How can a small helical protein grip a surface where greasy and charged side chains lie side by side, many of them on loops? That is the problem posed by this site on the tRNA-binding domain of methionine--tRNA ligase from Enterococcus faecalis. A binder has to cover nonpolar patches without stranding polar groups that would otherwise be bathed in water.

Target sequence: DFDKVELKVAEVIDCKKVKGADKLLQFRLDAGDENHRQILSGIAEFYPDPAALIGKKVVIVANLKPRKMRGQISQGMILSAESPEGKLQIVEAPKEMPNGAGIA

The starting design, a 66-residue minibinder: GEEEEEEENEEFFAAMESLAAQISVREFLSLMRRPGELKKLLRREVRKQGGLSERAFNRIFDENLQ

Modelled complex:
Amino acid sequence: DFDKVELKVAEVIDCKKVKGADKLLQFRLDAGDENHRQILSGIAEFYPDPAALIGKKVVIVANLKPRKMRGQISQGMILSAESPEGKLQIVEAPKEMPNGAGIA
Amino acid sequence: GEEEEEEENEEFFAAMESLAAQISVREFLSLMRRPGELKKLLRREVRKQGGLSERAFNRIFDENLQ
Repeated sequence: DFDKVELKVAEVIDCKKVKGADKLLQFRLDAGDENHRQILSGIAEFYPDPAALIGKKVVIVANLKPRKMRGQISQGMILSAESPEGKLQIVEAPKEMPNGAGIA
Repeated sequence: GEEEEEEENEEFFAAMESLAAQISVREFLSLMRRPGELKKLLRREVRKQGGLSERAFNRIFDENLQ
């Protein structure tokens, strides 16, 4: 069973489009773990310059079961918010929050 | 095959991202602890986005969120 969702602050270390998948971005993230993690997210249409996300602090669902997409493993989900106009934006944490900080 | 399953994962989790983006964090956390309610709302979102087959939706939900 999935008893508790873990939300964490993570720093975007790298972000690029997935080859052959128009809608996917590949995130490499520092979520405070020993190793960086990878998350794939279907938000490419909202971020045509994914490199601009590098260095931002984002919020992830950290305890999803790993799954494969387009030959890559995704280990979580990036949280976004939808504006009243229907525009999607990634939820960001302040830059001074440490990587791996929990969100309650 | 494997490529079809990966595309199905992509579609499923895109719908989940979209659902999560439309509600508060508190509401999302609550739904994640109530899989019956989450499944109902997520199925509606999948259908809006062009629809994963019901069989694939159920399989992926049960494997990942049940």

All structures and outcomes here are computed predictions, and none has been checked by experiment. Each trial makes one or more replacements in the template, the best design so far, and is compared with it.

## Trial 1: F28V

Phe28, on the binder's second helix, rests against the target's Val61 and Met77. Would F28V be a step backward in predicted binding?

Result: Yes, modelled binding worsens, so Phe28 stays. Valine makes no lasting contact with the target, and the binder's Met32 loses the target's Phe2. Valine is hydrophobic too, but probably too short to reach the patch that the ring covers.

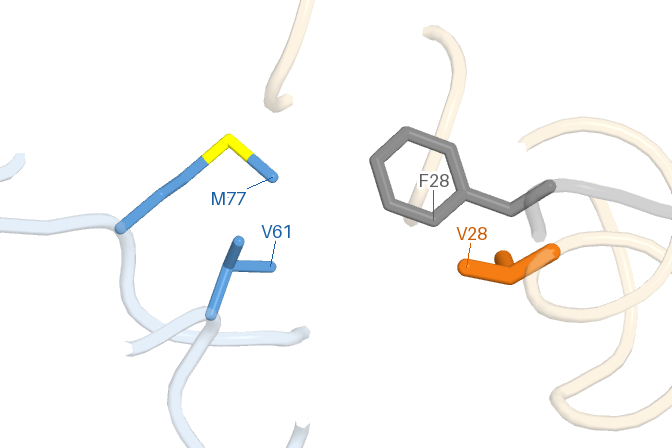
F28V beside the target's Val61 and Met77, with the old side chain in gray, the new one in orange and target residues in blue. Throughout, dashed lines are the polar contacts of just the one model drawn; the text counts only contacts that most of the models share.

## Trial 2: M32L

One helical turn along, the binder's Met32 lies against the target's Phe2 and Val5. Is any binding penalty predicted from M32L?

Result: Yes, a penalty is predicted, and the template is unchanged. Leucine keeps the target's Val5 but misses Phe2, while the binder's Phe28 slips off the target's Val61. Methionine's long, flexible chain may fit where a branched one cannot.

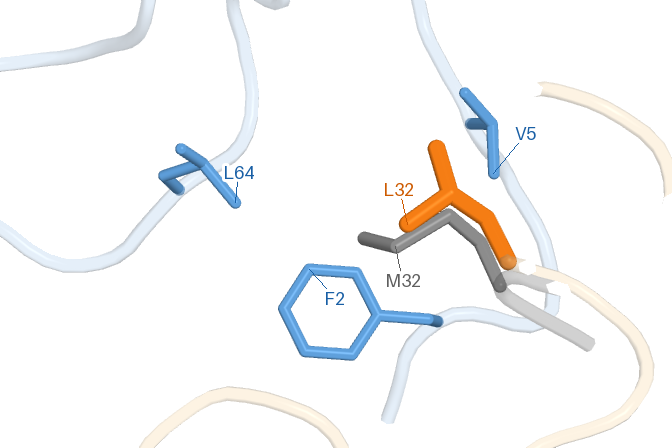
M32L with the target's Phe2, Val5 and Leu64.

## Trial 3: E5R and E7R

Glu5 and Glu7, on the binder's first helix, have no steady contact with the target. Does the variant with both E5R and E7R weaken or strengthen the modelled association?

Result: It strengthens it in the model, and this becomes the template. The binder's Arg5 remains out of contact, while its Arg7 lies against the target's Arg70 despite their like charges. Arginines can stack, and the pair may also ease repulsion within this glutamate-rich stretch of helix. Neither replacement is tried alone, so neither can claim the credit.

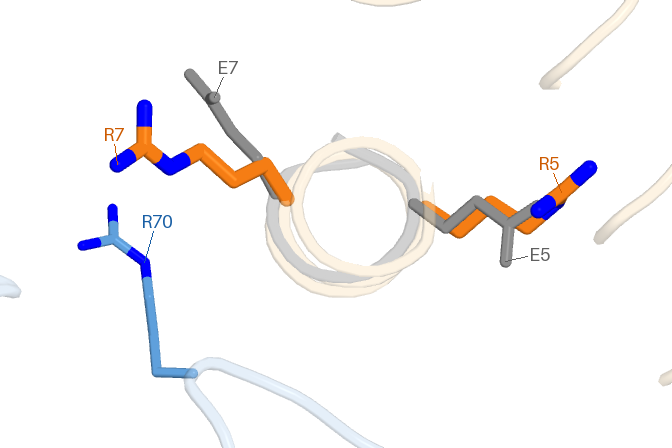
E5R and E7R, with the target's Arg70.

## Trial 4: F28V on the new template

The binder's Phe28 still sits on the target's Val61 and Met77. If we make F28V with the new arginines in place, do we lose predicted affinity?

Result: Yes, predicted affinity falls steeply, and Phe28 is retained. Valine again finds no steady partner, and the binder's Arg7 no longer packs against the target's Arg70. A loss on both templates suggests that the large ring is an anchor.

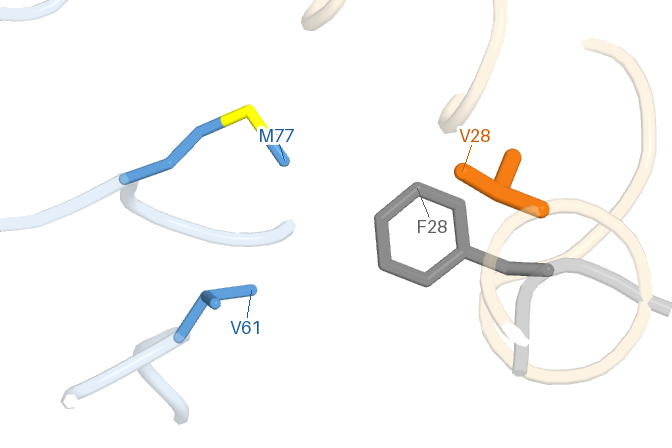
F28V on the new template, with the target's Val61 and Met77.

## Trial 5: V25I

Val25, on the binder's second helix, only grazes the target's Leu7. What call do the predictions make on V25I: keep, cut, or indifferent?

Result: Keep; modelled binding improves, and Ile25 joins the template. Isoleucine also just brushes the target's Leu7, so the contacts do not explain the gain. Its extra carbon might fill a little space or steady the helix.

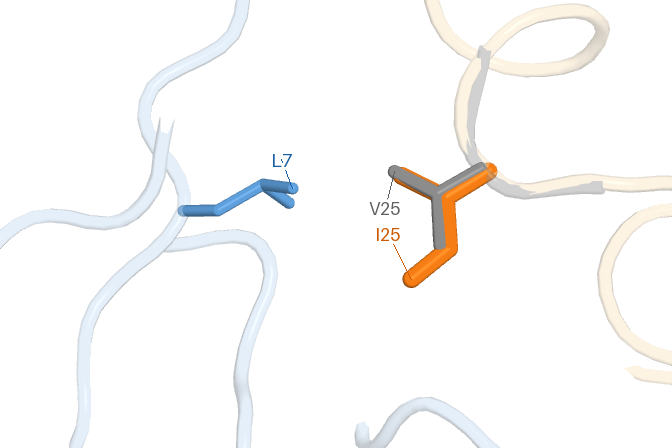
V25I next to the target's Leu7.

## Trial 6: E2Q

Near the start of the first helix, the binder's Glu2 forms a salt bridge with the target's Lys68. Would E2Q set predicted binding back?

Result: No, in the model it is more like standing still, so Glu2 remains. Neutral glutamine gives up the bridge and hardly reaches the lysine. A bridge at a helix end may be worth little because water competes for both charges, and the binder's Glu6 also pairs with this lysine.

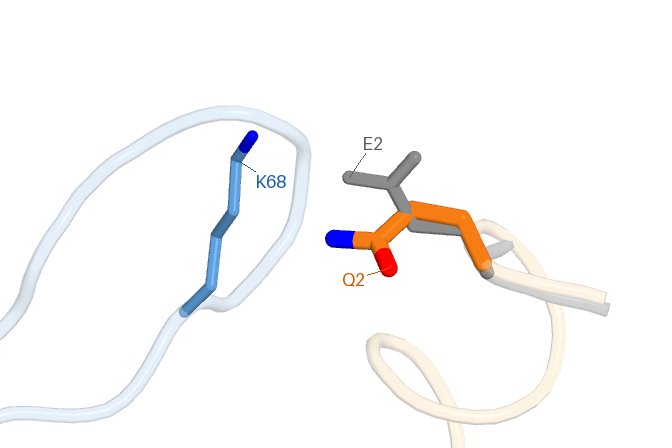
E2Q with the target's Lys68.

## Trial 7: F13Y

Phe13, midway along the binder's first helix, leans on the target's Arg67 and Met69. Does F13Y carry any computed binding penalty?

Result: None is predicted, and no bonus either; the template keeps Phe13. Tyrosine touches the same residues. The shared aromatic ring seems to do the work, with the hydroxyl tolerated but unrewarded.

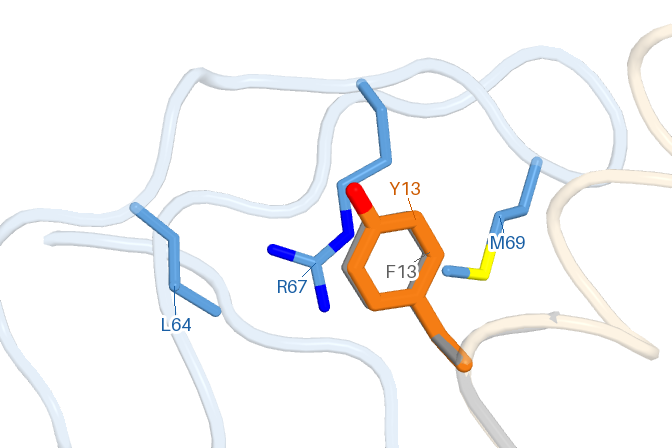
F13Y among the target's Leu64, Arg67 and Met69.

## Trial 8: E10W

The binder's Glu10, also on the first helix, touches the target's Leu24 and forms a salt bridge with its Arg70. Is the E10W variant expected to associate more weakly or more strongly with the target?

Result: Far more weakly, by prediction, and it is set aside. Tryptophan packs against the target's Lys23, Leu24 and Met69, but the bridge is gone, and the binder's Glu6 and Arg7 both lose their packing against the target's Arg70. New nonpolar contact apparently cannot repay the disruption around that arginine.

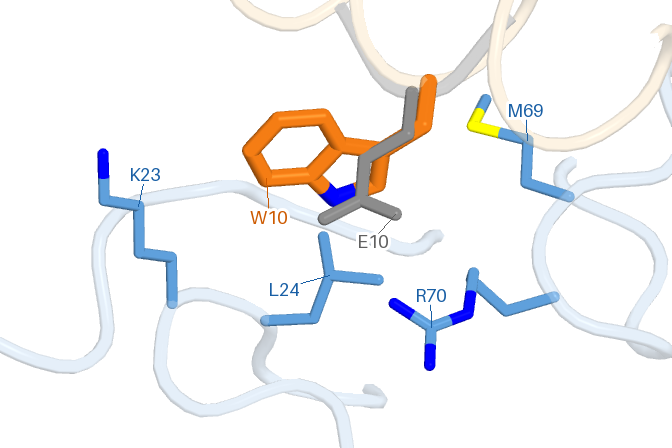
E10W with the target's Lys23, Leu24, Met69 and Arg70.

## Trial 9: R33Y

Arg33, on the binder's second helix, makes only glancing contact with the target's Phe2 and Asp3. If we make R33Y, does computed affinity drop?

Result: Yes, computed affinity falls, and Arg33 stays. Tyrosine hydrogen-bonds to the backbone of the target's Asp3 and Val5 and lies against Lys4 and Val5. However, the binder's Phe28 loses the target's Val61, so the new contacts may come at the price of shifting a better one.

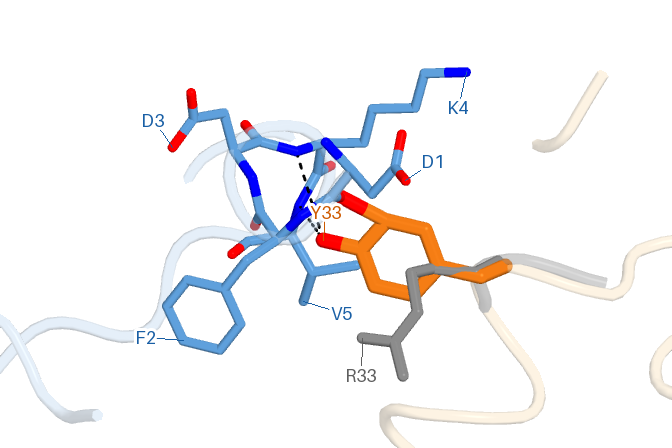
R33Y alongside the target's Asp1 through Val5.

## Trial 10: E17K

Glu17, on the binder's first helix, hydrogen-bonds to the target's Ser41 and the backbone of Gly42, and packs against Ser41 and Met77. Going by the model, is E17K one to keep, cut, or shrug at?

Result: Cut; predicted binding is much worse. The variant cannot be placed on the target with confidence, so its contacts are unknown. Glutamate's carboxylate accepts hydrogen bonds, whereas lysine's ammonium group only donates them, which probably leaves this polar spot unsatisfied.

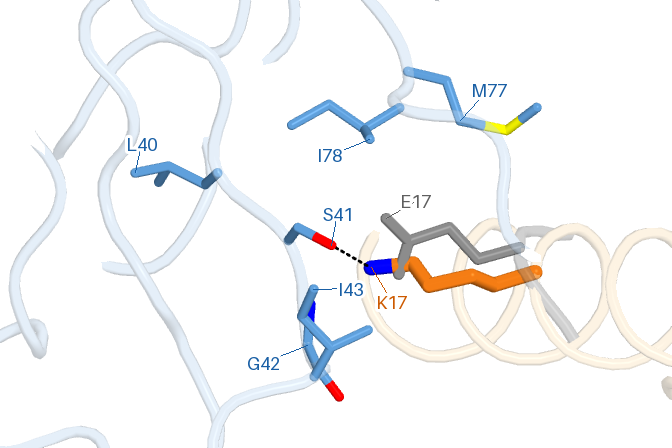
E17K near the target's Ser41, Gly42 and Met77.

## Trial 11: N9W

The binder's Asn9, on the first helix, touches the target's Arg67 and hydrogen-bonds to the backbone of Lys68. Would N9W move predicted binding backward?

Result: No, modelled binding holds about level, and Asn9 stays. Tryptophan trades the hydrogen bond for packing on the target's Met69, keeping Arg67. The binder's Glu10, Phe13 and Asn64 gain contacts, while its Glu6 loses some, including the bridge to the target's Lys68. Gains and losses appear to cancel.

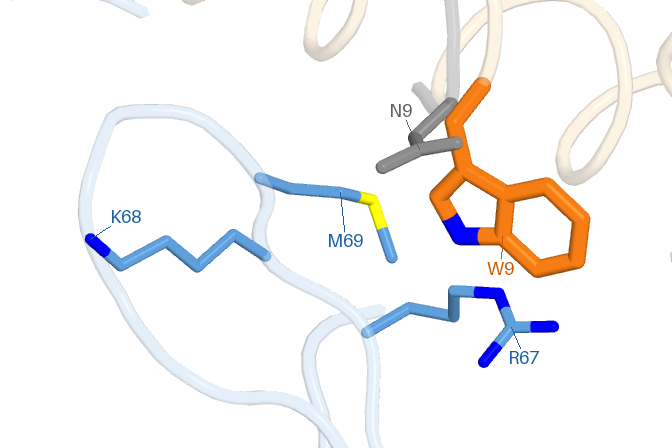
N9W with the target's Arg67, Lys68 and Met69.

## Trial 12: N9H and A20I

The binder's Asn9 again starts against the target's Arg67 and Lys68, while Ala20, further along the same helix, skims the target's Met77, Leu79 and Ser80. Any predicted binding penalty from N9H together with A20I?

Result: Yes, a heavy one in the model, and neither is adopted. Histidine rests on the target's Arg67 and Met69 without the backbone hydrogen bond, and isoleucine still only skims its neighbors. The binder's Phe13 moves from the target's Met69 to Met77, Phe28 loses Met77, and other contacts rearrange. Losing that hydrogen bond was tolerated with tryptophan, so crowding by isoleucine is one possibility, but the two effects cannot be separated.

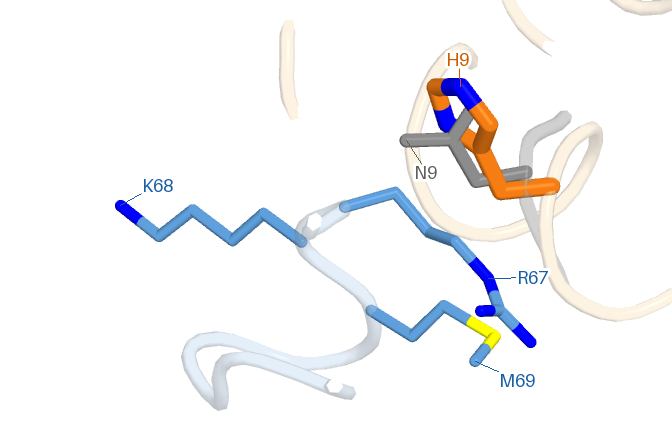
N9H with the target's Arg67, Lys68 and Met69.

## Trial 13: M32I

Back on the second helix, the binder's Met32 covers the target's Phe2 and Val5. Does M32I weaken or strengthen the computed association?

Result: It weakens it greatly in the model, so Met32 is retained. Like leucine, isoleucine reaches the target's Val5 but not Phe2. The binder's Leu29 also loses the target's Val5, and its Arg7 stops packing on the target's Arg70. Both branched side chains seem to lack methionine's reach.

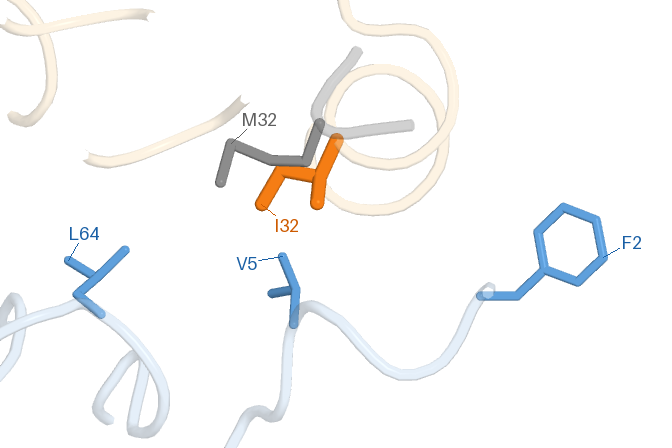
M32I with the target's Phe2, Val5 and Leu64.

## Trial 14: E10D and A21N

The binder's Glu10 contacts the target's Leu24 and Arg70. Its Ala21, late in the first helix, nestles against the target's Ser80 and Ala81 and makes a backbone-to-backbone hydrogen bond with Glu82. If we make E10D and A21N, do we lose modelled affinity?

Result: Yes, modelled affinity falls sharply, and the template stands. No reliable bound arrangement emerges. Aspartate may be too short for the salt bridge, or asparagine too bulky for so close an approach; either or both could be responsible.

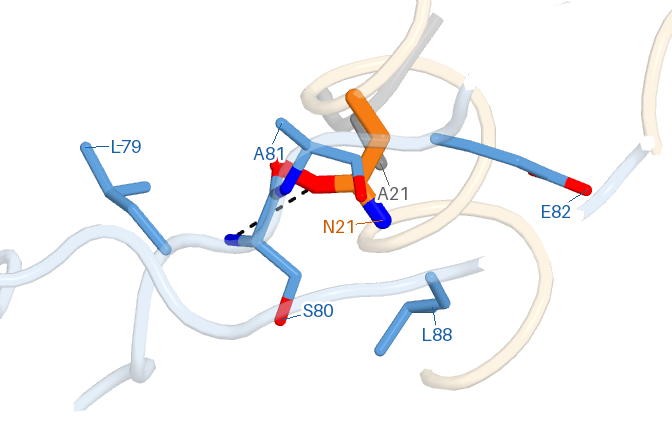
A21N near the target's Ser80, Ala81 and Glu82.

## Trial 15: S18R

Ser18, on the binder's first helix, has no lasting partner on the target. What is the predicted verdict on S18R: keep, cut, or indifferent?

Result: Keep; computed binding improves, and this is the new template. Arginine lies against the target's Phe46 and forms a salt bridge with its Glu82, which also gains a hydrogen bond from the binder's Gln22. A long, positive side chain likely suits this pairing of a ring and an acid, both beyond serine's reach.

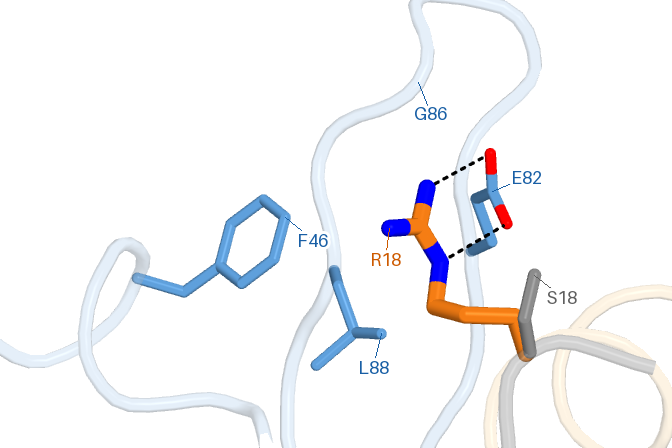
S18R with the target's Phe46, Glu82, Gly86 and Leu88.

## Trial 16: A14M

Ala14, a turn earlier on the binder's first helix, also makes no steady contact with the target. Would A14M be a backward step for expected binding?

Result: No, expected binding stands roughly still, and Ala14 remains. Methionine reaches the target's Lys23, Leu24 and Gly42, but the binder's Met16 loses the target's Met77. One contact patch may simply be exchanged for another.

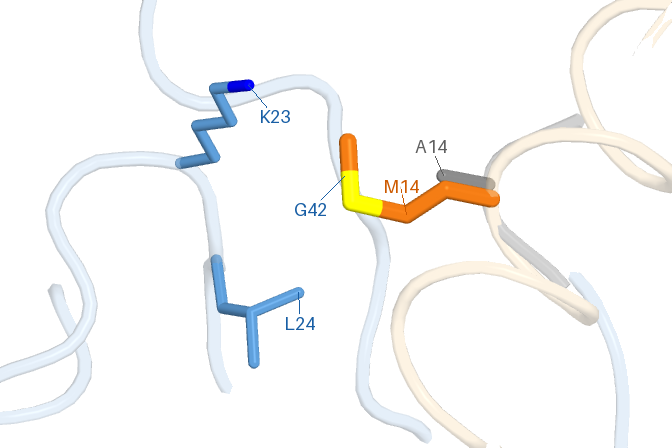
A14M with the target's Lys23, Leu24 and Gly42.

## Trial 17: E8D

The binder's Glu8, on the first helix, holds no steady contact with the target. Does the model charge any binding penalty for E8D?

Result: None, and it predicts no bonus, so Glu8 stays. Aspartate is likewise out of contact and carries the same charge, which probably explains the tie. A backbone hydrogen bond between the binder's Gln66 and the target's Asp1 disappears at little apparent cost.

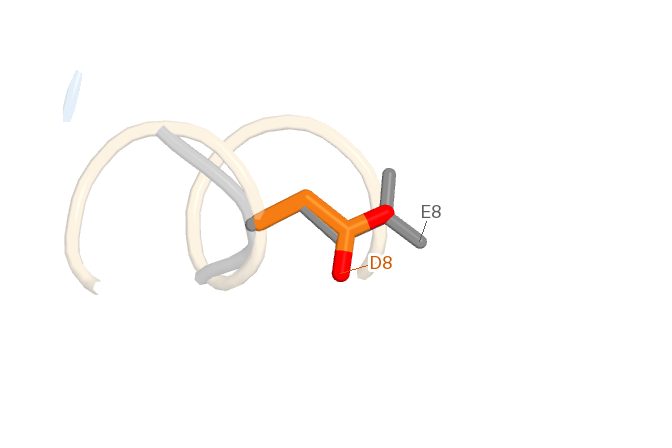
E8D, with no target residue near enough to be drawn.

## Trial 18: N64I

Asn64, on the binder's fourth helix, lightly brushes the target's Phe2 and Lys65. Does N64I loosen or tighten the predicted association?

Result: It loosens it in the model, and Asn64 is kept. Isoleucine only grazes the target's Arg67. The binder's Glu63 gains a salt bridge with that arginine, while its Gln66 loses the backbone bond to the target's Asp1. That bond also vanishes harmlessly with E8D, so it is a weak explanation; a greasy side chain may just suit these charged surroundings poorly.

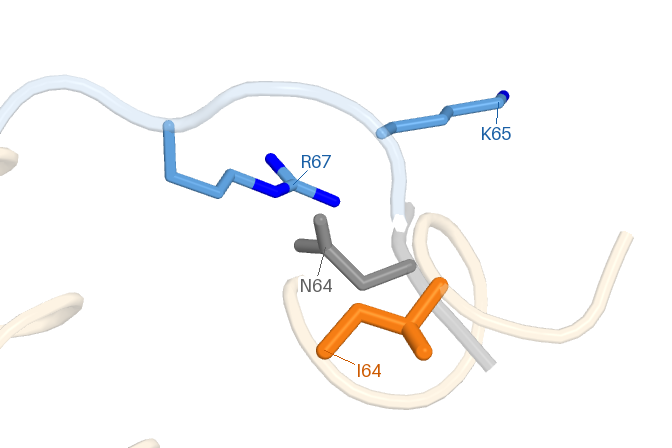
N64I with the target's Lys65 and Arg67.

## What this target wants

The best design overall comes from trial 15 and carries E5R, E7R, S18R and V25I. It is predicted to bind far better than the starting design, with a confidently modelled interface.

Final sequence: GEEERERENEEFFAAMERLAAQISIREFLSLMRRPGELKKLLRREVRKQGGLSERAFNRIFDENLQ

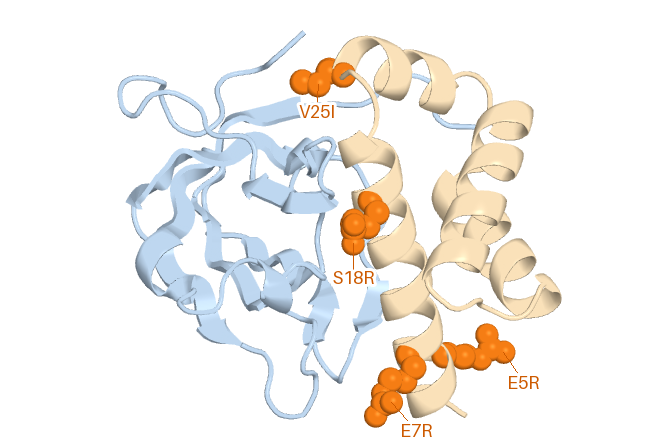
The whole final complex, with the target in pale blue, the binder in pale orange and the side chains that differ from the start as orange spheres.

On the binder's second helix, the predictions favor hydrophobic side chains with reach: Phe28 for the target's Val61 and Met77, and unbranched Met32 for the target's Phe2 and Val5. They also prefer isoleucine to valine at binder position 25, for unclear reasons.

On the first helix, they favor matched polar chemistry: Glu10 for the target's Arg70, Glu17 to accept hydrogen bonds at the target's Ser41 and Gly42, and Arg18 for the target's Phe46 and Glu82. Either phenylalanine or tyrosine serves at binder position 13, and the arginines at 5 and 7 are supported only as a pair. Keeping the binder's Ala20 and Ala21 small is prudent, though neither is changed alone. Binder positions 2, 8, 9 and 14 tolerate the single replacements tried.

The predictions argue against shrinking the binder's Phe28, branching its Met32, reversing the charge of its Glu17 or putting isoleucine at position 64. They also disfavor bulky rings at positions 10 and 33, where new contacts with this target come at the expense of existing ones.